The target is the bacterial chemotaxis protein CheW.

Target sequence: MSAENVMTADCINNRNTQAPSDSEGKKQAETERFKFITFLLNGEHYAIDITSVYEIVIMPEITPVPNTPFYIMGVINLRGNIIQIVDMRLKLSMPFKKYDDKTCIVIIKAGGSTVGIVVDRVMEVISESADKIEEPPAFGLKVDTGYIKGIVKIGGTIKFILNFDTVFKDSGVENPDDNE

Starting binder sequence: PSEEELLEEFIRALEELIEERGEENPEVREALRIVLERAREDPERYGKLLSEGFYQNPYPMASRYMEDFPEDDEEYVELFATAYAFVKARRQQ

Predicted complex (target, then binder):
Amino acid sequence: MSAENVMTADCINNRNTQAPSDSEGKKQAETERFKFITFLLNGEHYAIDITSVYEIVIMPEITPVPNTPFYIMGVINLRGNIIQIVDMRLKLSMPFKKYDDKTCIVIIKAGGSTVGIVVDRVMEVISESADKIEEPPAFGLKVDTGYIKGIVKIGGTIKFILNFDTVFKDSGVENPDDNE
Amino acid sequence: PSEEELLEEFIRALEELIEERGEENPEVREALRIVLERAREDPERYGKLLSEGFYQNPYPMASRYMEDFPEDDEEYVELFATAYAFVKARRQQ
């Protein structure tokens, strides 16, 4: 049909892309679409639902805070709001990487709290239908499967959708106590 | 605690982490092994470095490492920071 030769020749029939098929009425409209922001951690692709993201900021100066979990880099002051910063590599038991000009903080809502997550690099926004979000495999993952709520395969890459409620379940980040 | 005591504690923690099954990431395990070897080879500089750290995360410690080990490249900075982070994680239970 259209896939192999998107050329002008045809496409010969440039006007024909929609003519013939009433077969499109089947269930293809059932899909709800979700948008994700994707990012890299240690060479692998991860995703978060865009509705959980408040903004993405360039690495500011982080103020260290003593007596916090090792994956808490400290806090930042974002327009008067104090936000805890989590190094996602360390949270997911990956090696530390020195921050560089591609390193970003993604400000997210997780478990009723606002937290900043450090990621190696923000990639693109993707859109995918619900029926194409797959269950994570039971094994072979570098990350605890309890942290993954689904996967999507786009453009030959697998992207792991993180469940930040479970990722931060054991941390002080999900605690509503403002004495952190 | 003295620089020597901090170093001995750090080395012990590295040895325990390497031998336990709790650390499954091979890149982290390799960092632990390399840093353990280097800490044994240069105990005075490592003891001093450890005494300079009040923070429980590796971010400021990576900067201090670069100052104390200017001959090492970024790979070794990251190896040390990785090992430091996981030793601290063990201390936090």

All structures and effects on binding described here come from a prediction model, not from laboratory measurement.

## Round 1: positions 59 and 62

What happens with alanine in place of Tyr59 and glutamate in place of Ala62, both in the binder's fourth helix? Tyr59 rests against the target's Tyr99, while Ala62 only grazes its Phe96.

The pair is predicted to bind worse, so the starting design remains the parent sequence. Ala59 touches the target's Phe96 and Tyr99, and Glu62 forms a salt bridge with its Lys98, which the binder's Met66 no longer reaches. The new charge pair may not repay the loss of a large side chain.

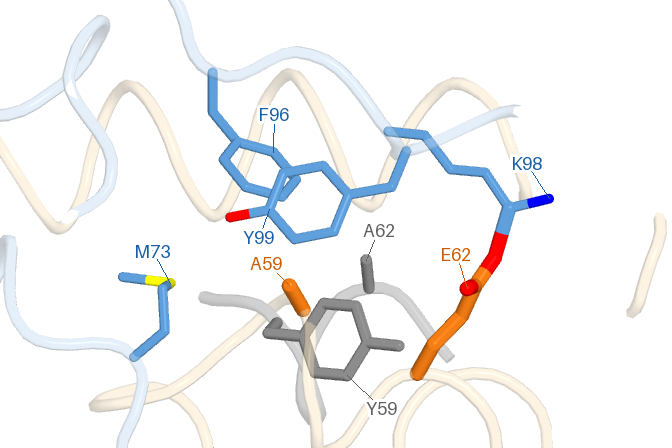
Alanine at 59 and glutamate at 62 near the target's Phe96, Lys98 and Tyr99, with old side chains gray, new ones orange and target residues blue. Throughout, dashed lines are the polar contacts of just the one model drawn; only those that persist from model to model count as bonds in the text.

## Round 2: positions 57, 58 and 89

How does the binder fare with aspartate in place of Asn57, isoleucine in place of Pro58 and tryptophan in place of Ala89? On the target, Asn57 hydrogen-bonds to the Met73 backbone, Pro58 meets Met73, Leu90 and Phe96, and Ala89 touches Phe70.

The calculation strongly disfavors this set and cannot place the binder reliably. Aspartate lacks asparagine's side-chain hydrogen-bond donor, and the larger residues may crowd a hydrophobic surface, but their effects cannot be separated.

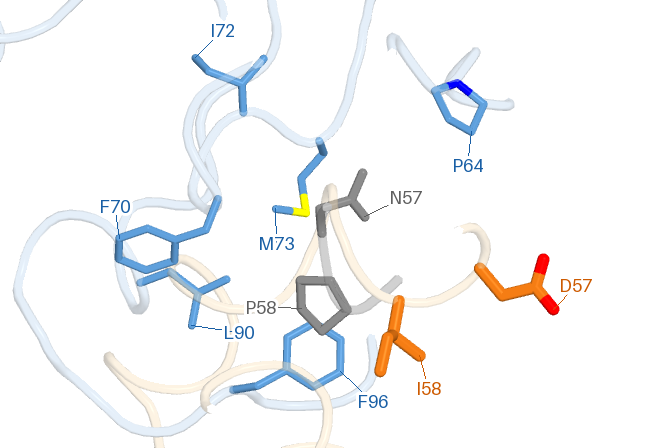
Aspartate at 57 and isoleucine at 58, laid onto the parent's pose near the target's Met73, Leu90 and Phe96.

## Round 3: positions 82 and 86

What comes of valine in place of Thr82 and glycine in place of Phe86, in the binder's fifth helix? Thr82 touches the target's Pro95 and hydrogen-bonds to its Phe96 backbone; Phe86 lies against its Ser93.

Predicted affinity is much lower, and no dependable complex emerges. Valine has threonine's shape without its hydroxyl, while glycine removes a ring and tends to loosen helices. Either could be responsible.

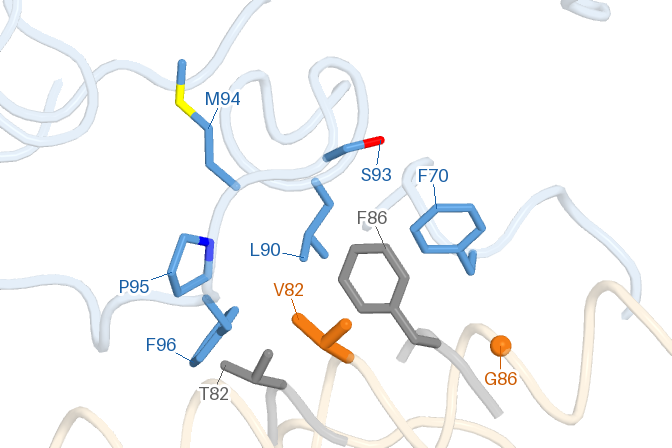
Valine at 82 and glycine at 86, laid onto the parent's pose near the target's Ser93, Pro95 and Phe96.

## Round 4: position 92

What does arginine do in place of Gln92, near the binder's C-terminus? The glutamine hydrogen-bonds to the backbone of the target's Thr68 and Phe70 and touches its Pro69.

This swap is computed to be highly unfavorable. Arg92 makes no lasting contact, and the binder's Ala85 loses the target's Leu90, although a few contacts appear elsewhere. Glutamine's amide both donates and accepts hydrogen bonds, which probably suits this loop better than a longer group that only donates.

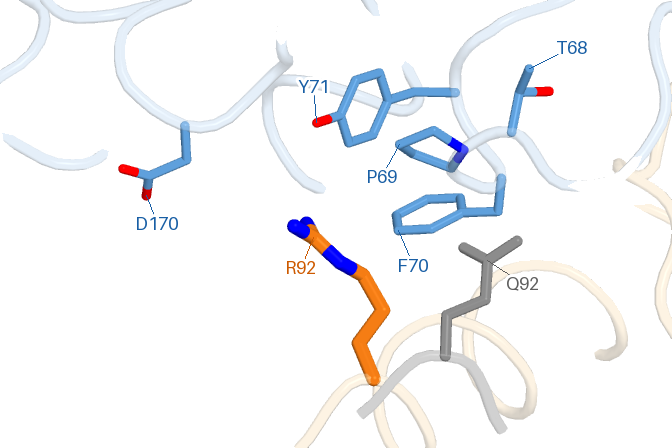
Arginine at 92 with the target's Thr68, Pro69 and Phe70.

## Round 5: positions 74, 82 and 86

What follows from phenylalanine in place of Glu74, valine in place of Thr82 and leucine in place of Phe86? Glu74 touches the target's Lys98, Thr82 bonds to its Phe96 backbone, and Phe86 meets its Ser93.

The variant is predicted to bind far worse, with its position left uncertain. Valine at 82 is shared with round 3, casting suspicion on the missing hydroxyl, though removing a negative charge beside the target's lysine could also matter.

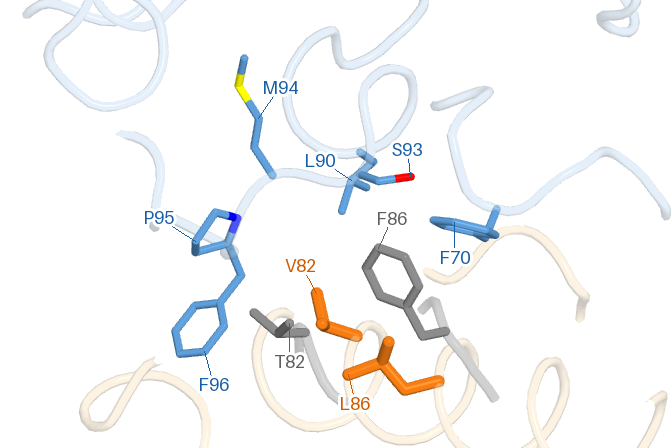
Valine at 82 and leucine at 86 with the target's Ser93, Pro95 and Phe96.

## Round 6: positions 78 and 86

What about tyrosine in place of both Glu78 and Phe86? Glu78 lies along the target's Lys97 and Lys98, hydrogen-bonding to the latter's backbone, while Phe86 touches its Ser93.

The calculation disfavors the pair by a wide margin. Tyr78 touches the target's Phe96 and both lysines but loses the backbone bond. Tyr86 gains a bond to its Met94 backbone, and the binder's Glu74 forms a salt bridge with Lys98. The lost bond may outweigh these gains.

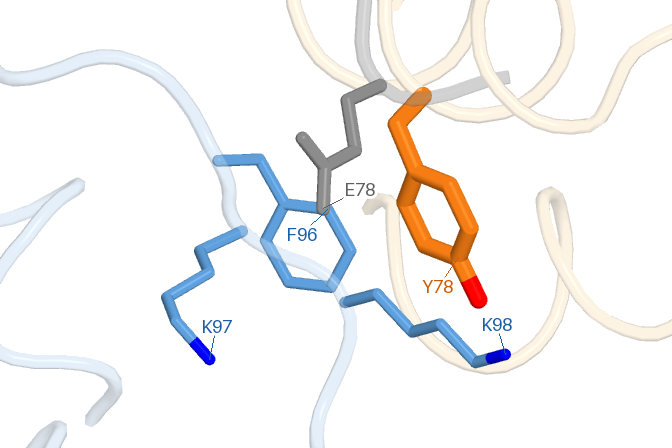
Tyrosine at 78 with the target's Phe96, Lys97 and Lys98.

## Round 7: positions 27 and 85

What is the effect of alanine in place of Glu27 and arginine in place of Ala85? Glu27, in the binder's second helix, hydrogen-bonds to the target's Asn42 and touches its Pro95; Ala85 sits against its Leu90.

Predicted affinity falls sharply, and the model finds no trustworthy arrangement. Alanine cannot make the side-chain hydrogen bond, and arginine likely brings too much bulk and charge to a close hydrophobic contact.

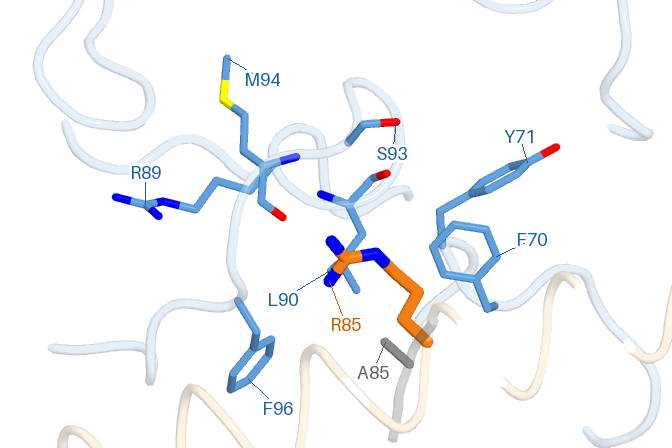
Arginine at 85, laid onto the parent's pose near the target's Phe70, Leu90 and Met94.

## Round 8: positions 58, 81 and 89

How does lysine in place of Pro58 work alongside valine in place of both Ala81 and Ala89? Pro58 meets the target's Met73, Leu90 and Phe96, Ala81 touches its Phe96, and Ala89 its Phe70.

Together they are computed to be very unfavorable, leaving the binding geometry unresolved. Lysine puts a charge among hydrophobic residues, and branched valine suits helices less well than alanine; either may contribute.

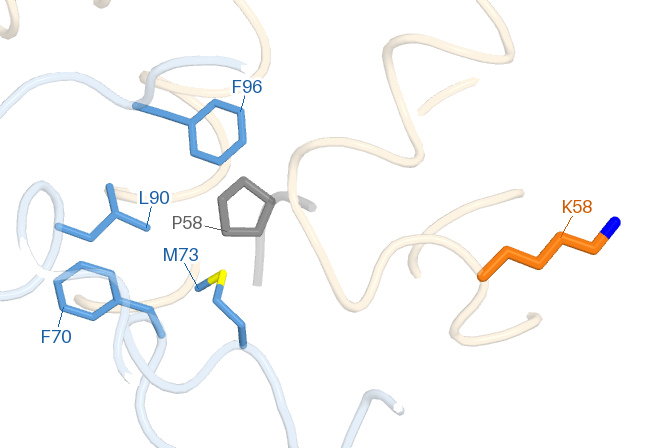
Lysine at 58, laid onto the parent's pose near the target's Met73, Leu90 and Phe96.

## Round 9: positions 78, 85 and 89

What results from aspartate in place of Glu78, glycine in place of Ala85 and leucine in place of Ala89? The old residues meet the target's Lys97 and Lys98, its Leu90, and its Phe70, respectively.

This combination is predicted to bind much worse, and its placement is unreliable. Aspartate and glycine may weaken the fifth helix, while leucine may need more room than position 89 offers.

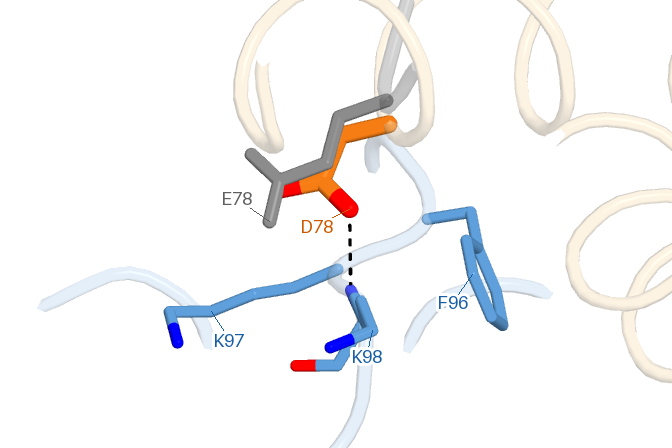
Aspartate at 78 with the target's Phe96, Lys97 and Lys98.

## Round 10: positions 27 and 55

What changes with lysine in place of Glu27 and phenylalanine in place of Tyr55? Glu27 engages the target's Asn42 and Pro95, whereas Tyr55, in a binder loop, has no regular partner on the target.

The pair is heavily disfavored by the calculation. Lys27 keeps the Pro95 contact but loses the bond to Asn42, and the binder's Val28 loses the target's Met94. Since Phe55 also makes no lasting contact, the charge reversal is the likelier cause.

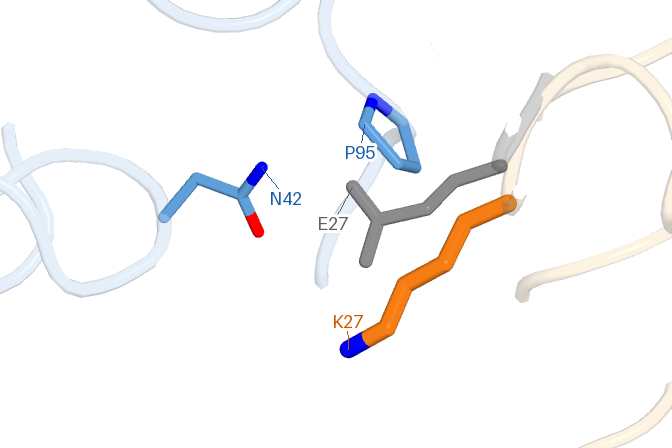
Lysine at 27 with the target's Asn42 and Pro95.

## Round 11: position 59

What does arginine do in place of Tyr59, the binder residue resting against the target's Tyr99?

Predicted affinity is higher, and this variant becomes the parent sequence. Arg59 touches the target's Met73 as well as Tyr99, and the binder's Asn57 and Pro58 pick up its Phe70. The binder's Val28 and Met66 lose the target's Met94 and Lys98, respectively, as they do in round 1. Arginine's long chain and flat charged tip probably span this methionine and aromatic surface better than tyrosine or alanine.

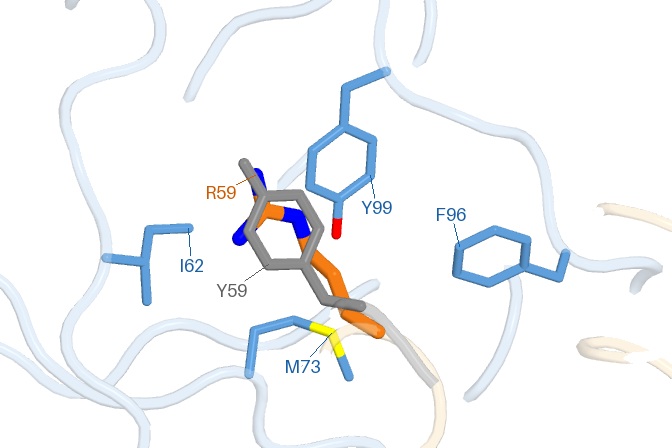
Arginine at 59 with the target's Met73, Phe96 and Tyr99.

## Round 12: positions 8 and 78

How does the new parent respond to arginine in place of Glu8 and asparagine in place of Glu78? Glu8, in the first helix, has no lasting target contact; Glu78 touches the target's Lys97 and Lys98 and bonds to the Lys98 backbone.

The calculation favors the pair, and both swaps are carried forward. Arg8 stays out of contact, while Asn78 keeps Lys97 and the backbone bond. The binder's Val28 and Met66 regain their partners, though its Asn57 and Pro58 lose the target's Phe70. A compact amide may fit this backbone well, but neither swap is tested alone.

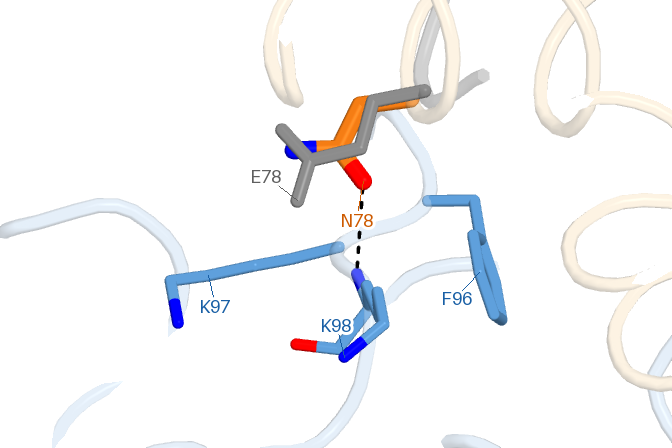
Asparagine at 78 with the target's Phe96, Lys97 and Lys98.

## Round 13: position 28

What happens with serine in place of Val28, which nestles against the target's Met94 and Pro95 from the binder's second helix?

The variant is predicted to bind far worse, and the model cannot settle on a complex. Small, polar serine probably leaves this hydrophobic patch poorly covered, and may also weaken the binder's own packing.

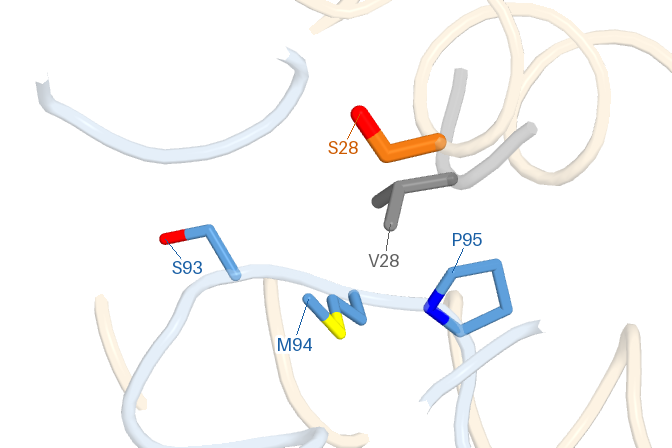
Serine at 28 with the target's Ser93, Met94 and Pro95.

## Round 14: position 27

What about arginine in place of Glu27, the binder's link to the target's Asn42 and Pro95?

The swap is computed to be strongly unfavorable, with no reliable placement. Alanine, lysine and arginine all lack glutamate's carboxylate, and all appear in disfavored variants. This suggests that the position needs a hydrogen-bond acceptor or a negative charge.

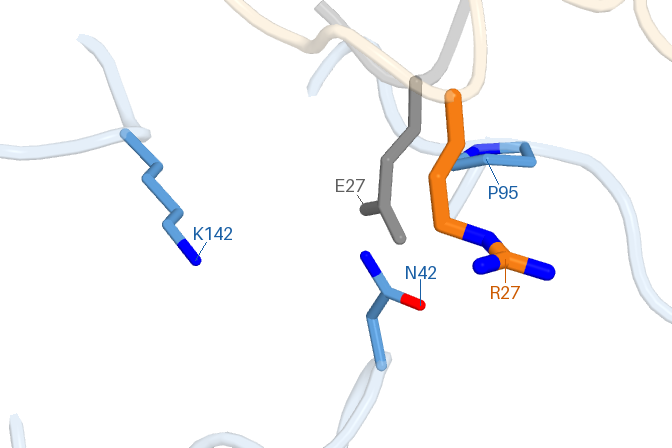
Arginine at 27 with the target's Asn42, Pro95 and Lys142.

## Round 15: positions 3, 30 and 78

What comes of proline in place of Glu3, arginine in place of Glu30 and glutamate in place of Asn78? Only Asn78 consistently meets the target, touching Lys97 and bonding to the Lys98 backbone.

Predicted affinity is much lower. Glu78 keeps that bond and touches both lysines, while Pro3 and Arg30 stay out of contact. The binder's Val28 loses the target's Met94, and its Asn57 gains the target's Phe70. These contacts do not explain so large a drop.

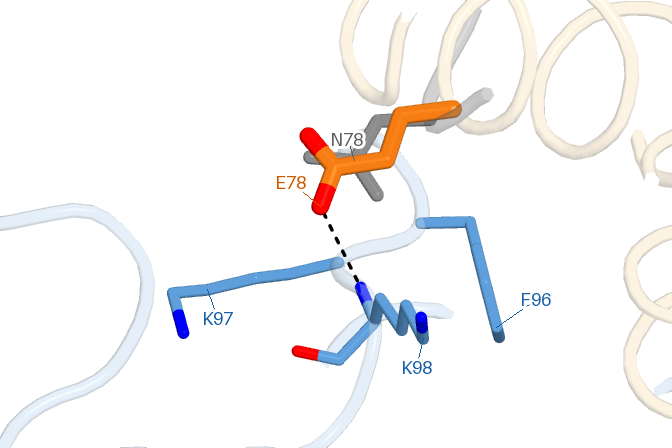
Glutamate at 78 with the target's Phe96, Lys97 and Lys98.

## Round 16: positions 60, 67 and 90

How does the binder fare with glutamine in place of Pro60, arginine in place of Glu67 and lysine in place of Arg90? Pro60 just brushes the target's Pro64, and the other two have no lasting target contact.

The set is predicted to bind better, and all three swaps are kept. Gln60 rests against Pro64, and the binder's Asn57 forms a hydrogen bond to the target's Met73 backbone; Arg67 and Lys90 remain out of contact. Glutamine's reach may help, though its share cannot be isolated.

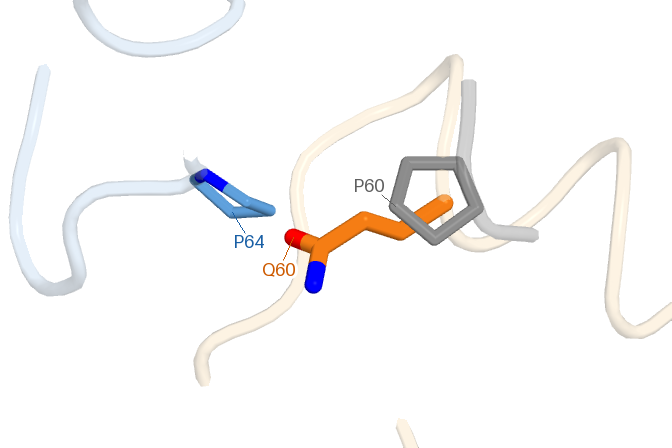
Glutamine at 60 with the target's Pro64.

## What the predictions favor

The best design comes from round 16 and carries Arg8, Arg59, Gln60, Arg67, Asn78 and Lys90. It is predicted to bind far better than the starting design, with a confidently modelled interface.

Final binder sequence: PSEEELLREFIRALEELIEERGEENPEVREALRIVLERAREDPERYGKLLSEGFYQNPRQMASRYMRDFPEDDEEYVNLFATAYAFVKAKRQQ

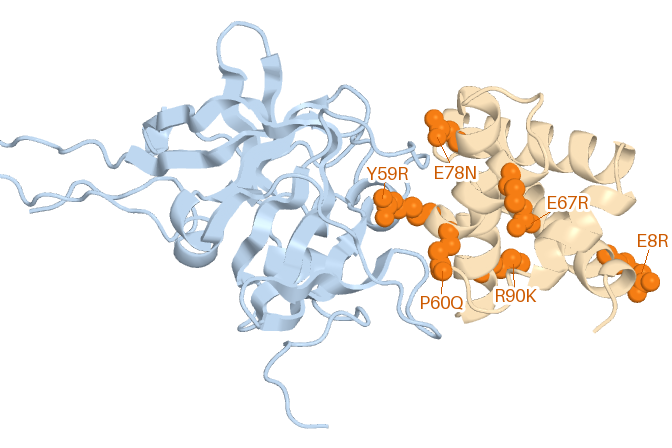
The final complex, with the target pale blue, the binder pale orange and side chains that differ from the start as orange spheres.

The predictions favor a binder that hydrogen-bonds to CheW's loop backbone while covering the hydrophobic residues nearby. Single swaps give the clearest guidance: glutamate at binder position 27 for the target's Asn42, hydrophobic valine at 28 for its Met94 and Pro95, arginine at 59 across its Met73 and Tyr99, and glutamine at 92 for its Thr68 and Phe70 backbone.

Combined swaps point less firmly to the binder's Asn57, Asn78 and Thr82 as partners for the backbone of the target's Met73, Lys98 and Phe96. They also suggest compact, nonpolar residues at 58, 81, 85 and 89, phenylalanine at 86, and glutamine at 60.

The predictions argue against positive charge at 27, serine at 28 and arginine at 92, and more tentatively against bulk at the small hydrophobic sites or glycine in the fifth helix. An added salt bridge to the target's Lys98 is not enough to guarantee higher predicted affinity.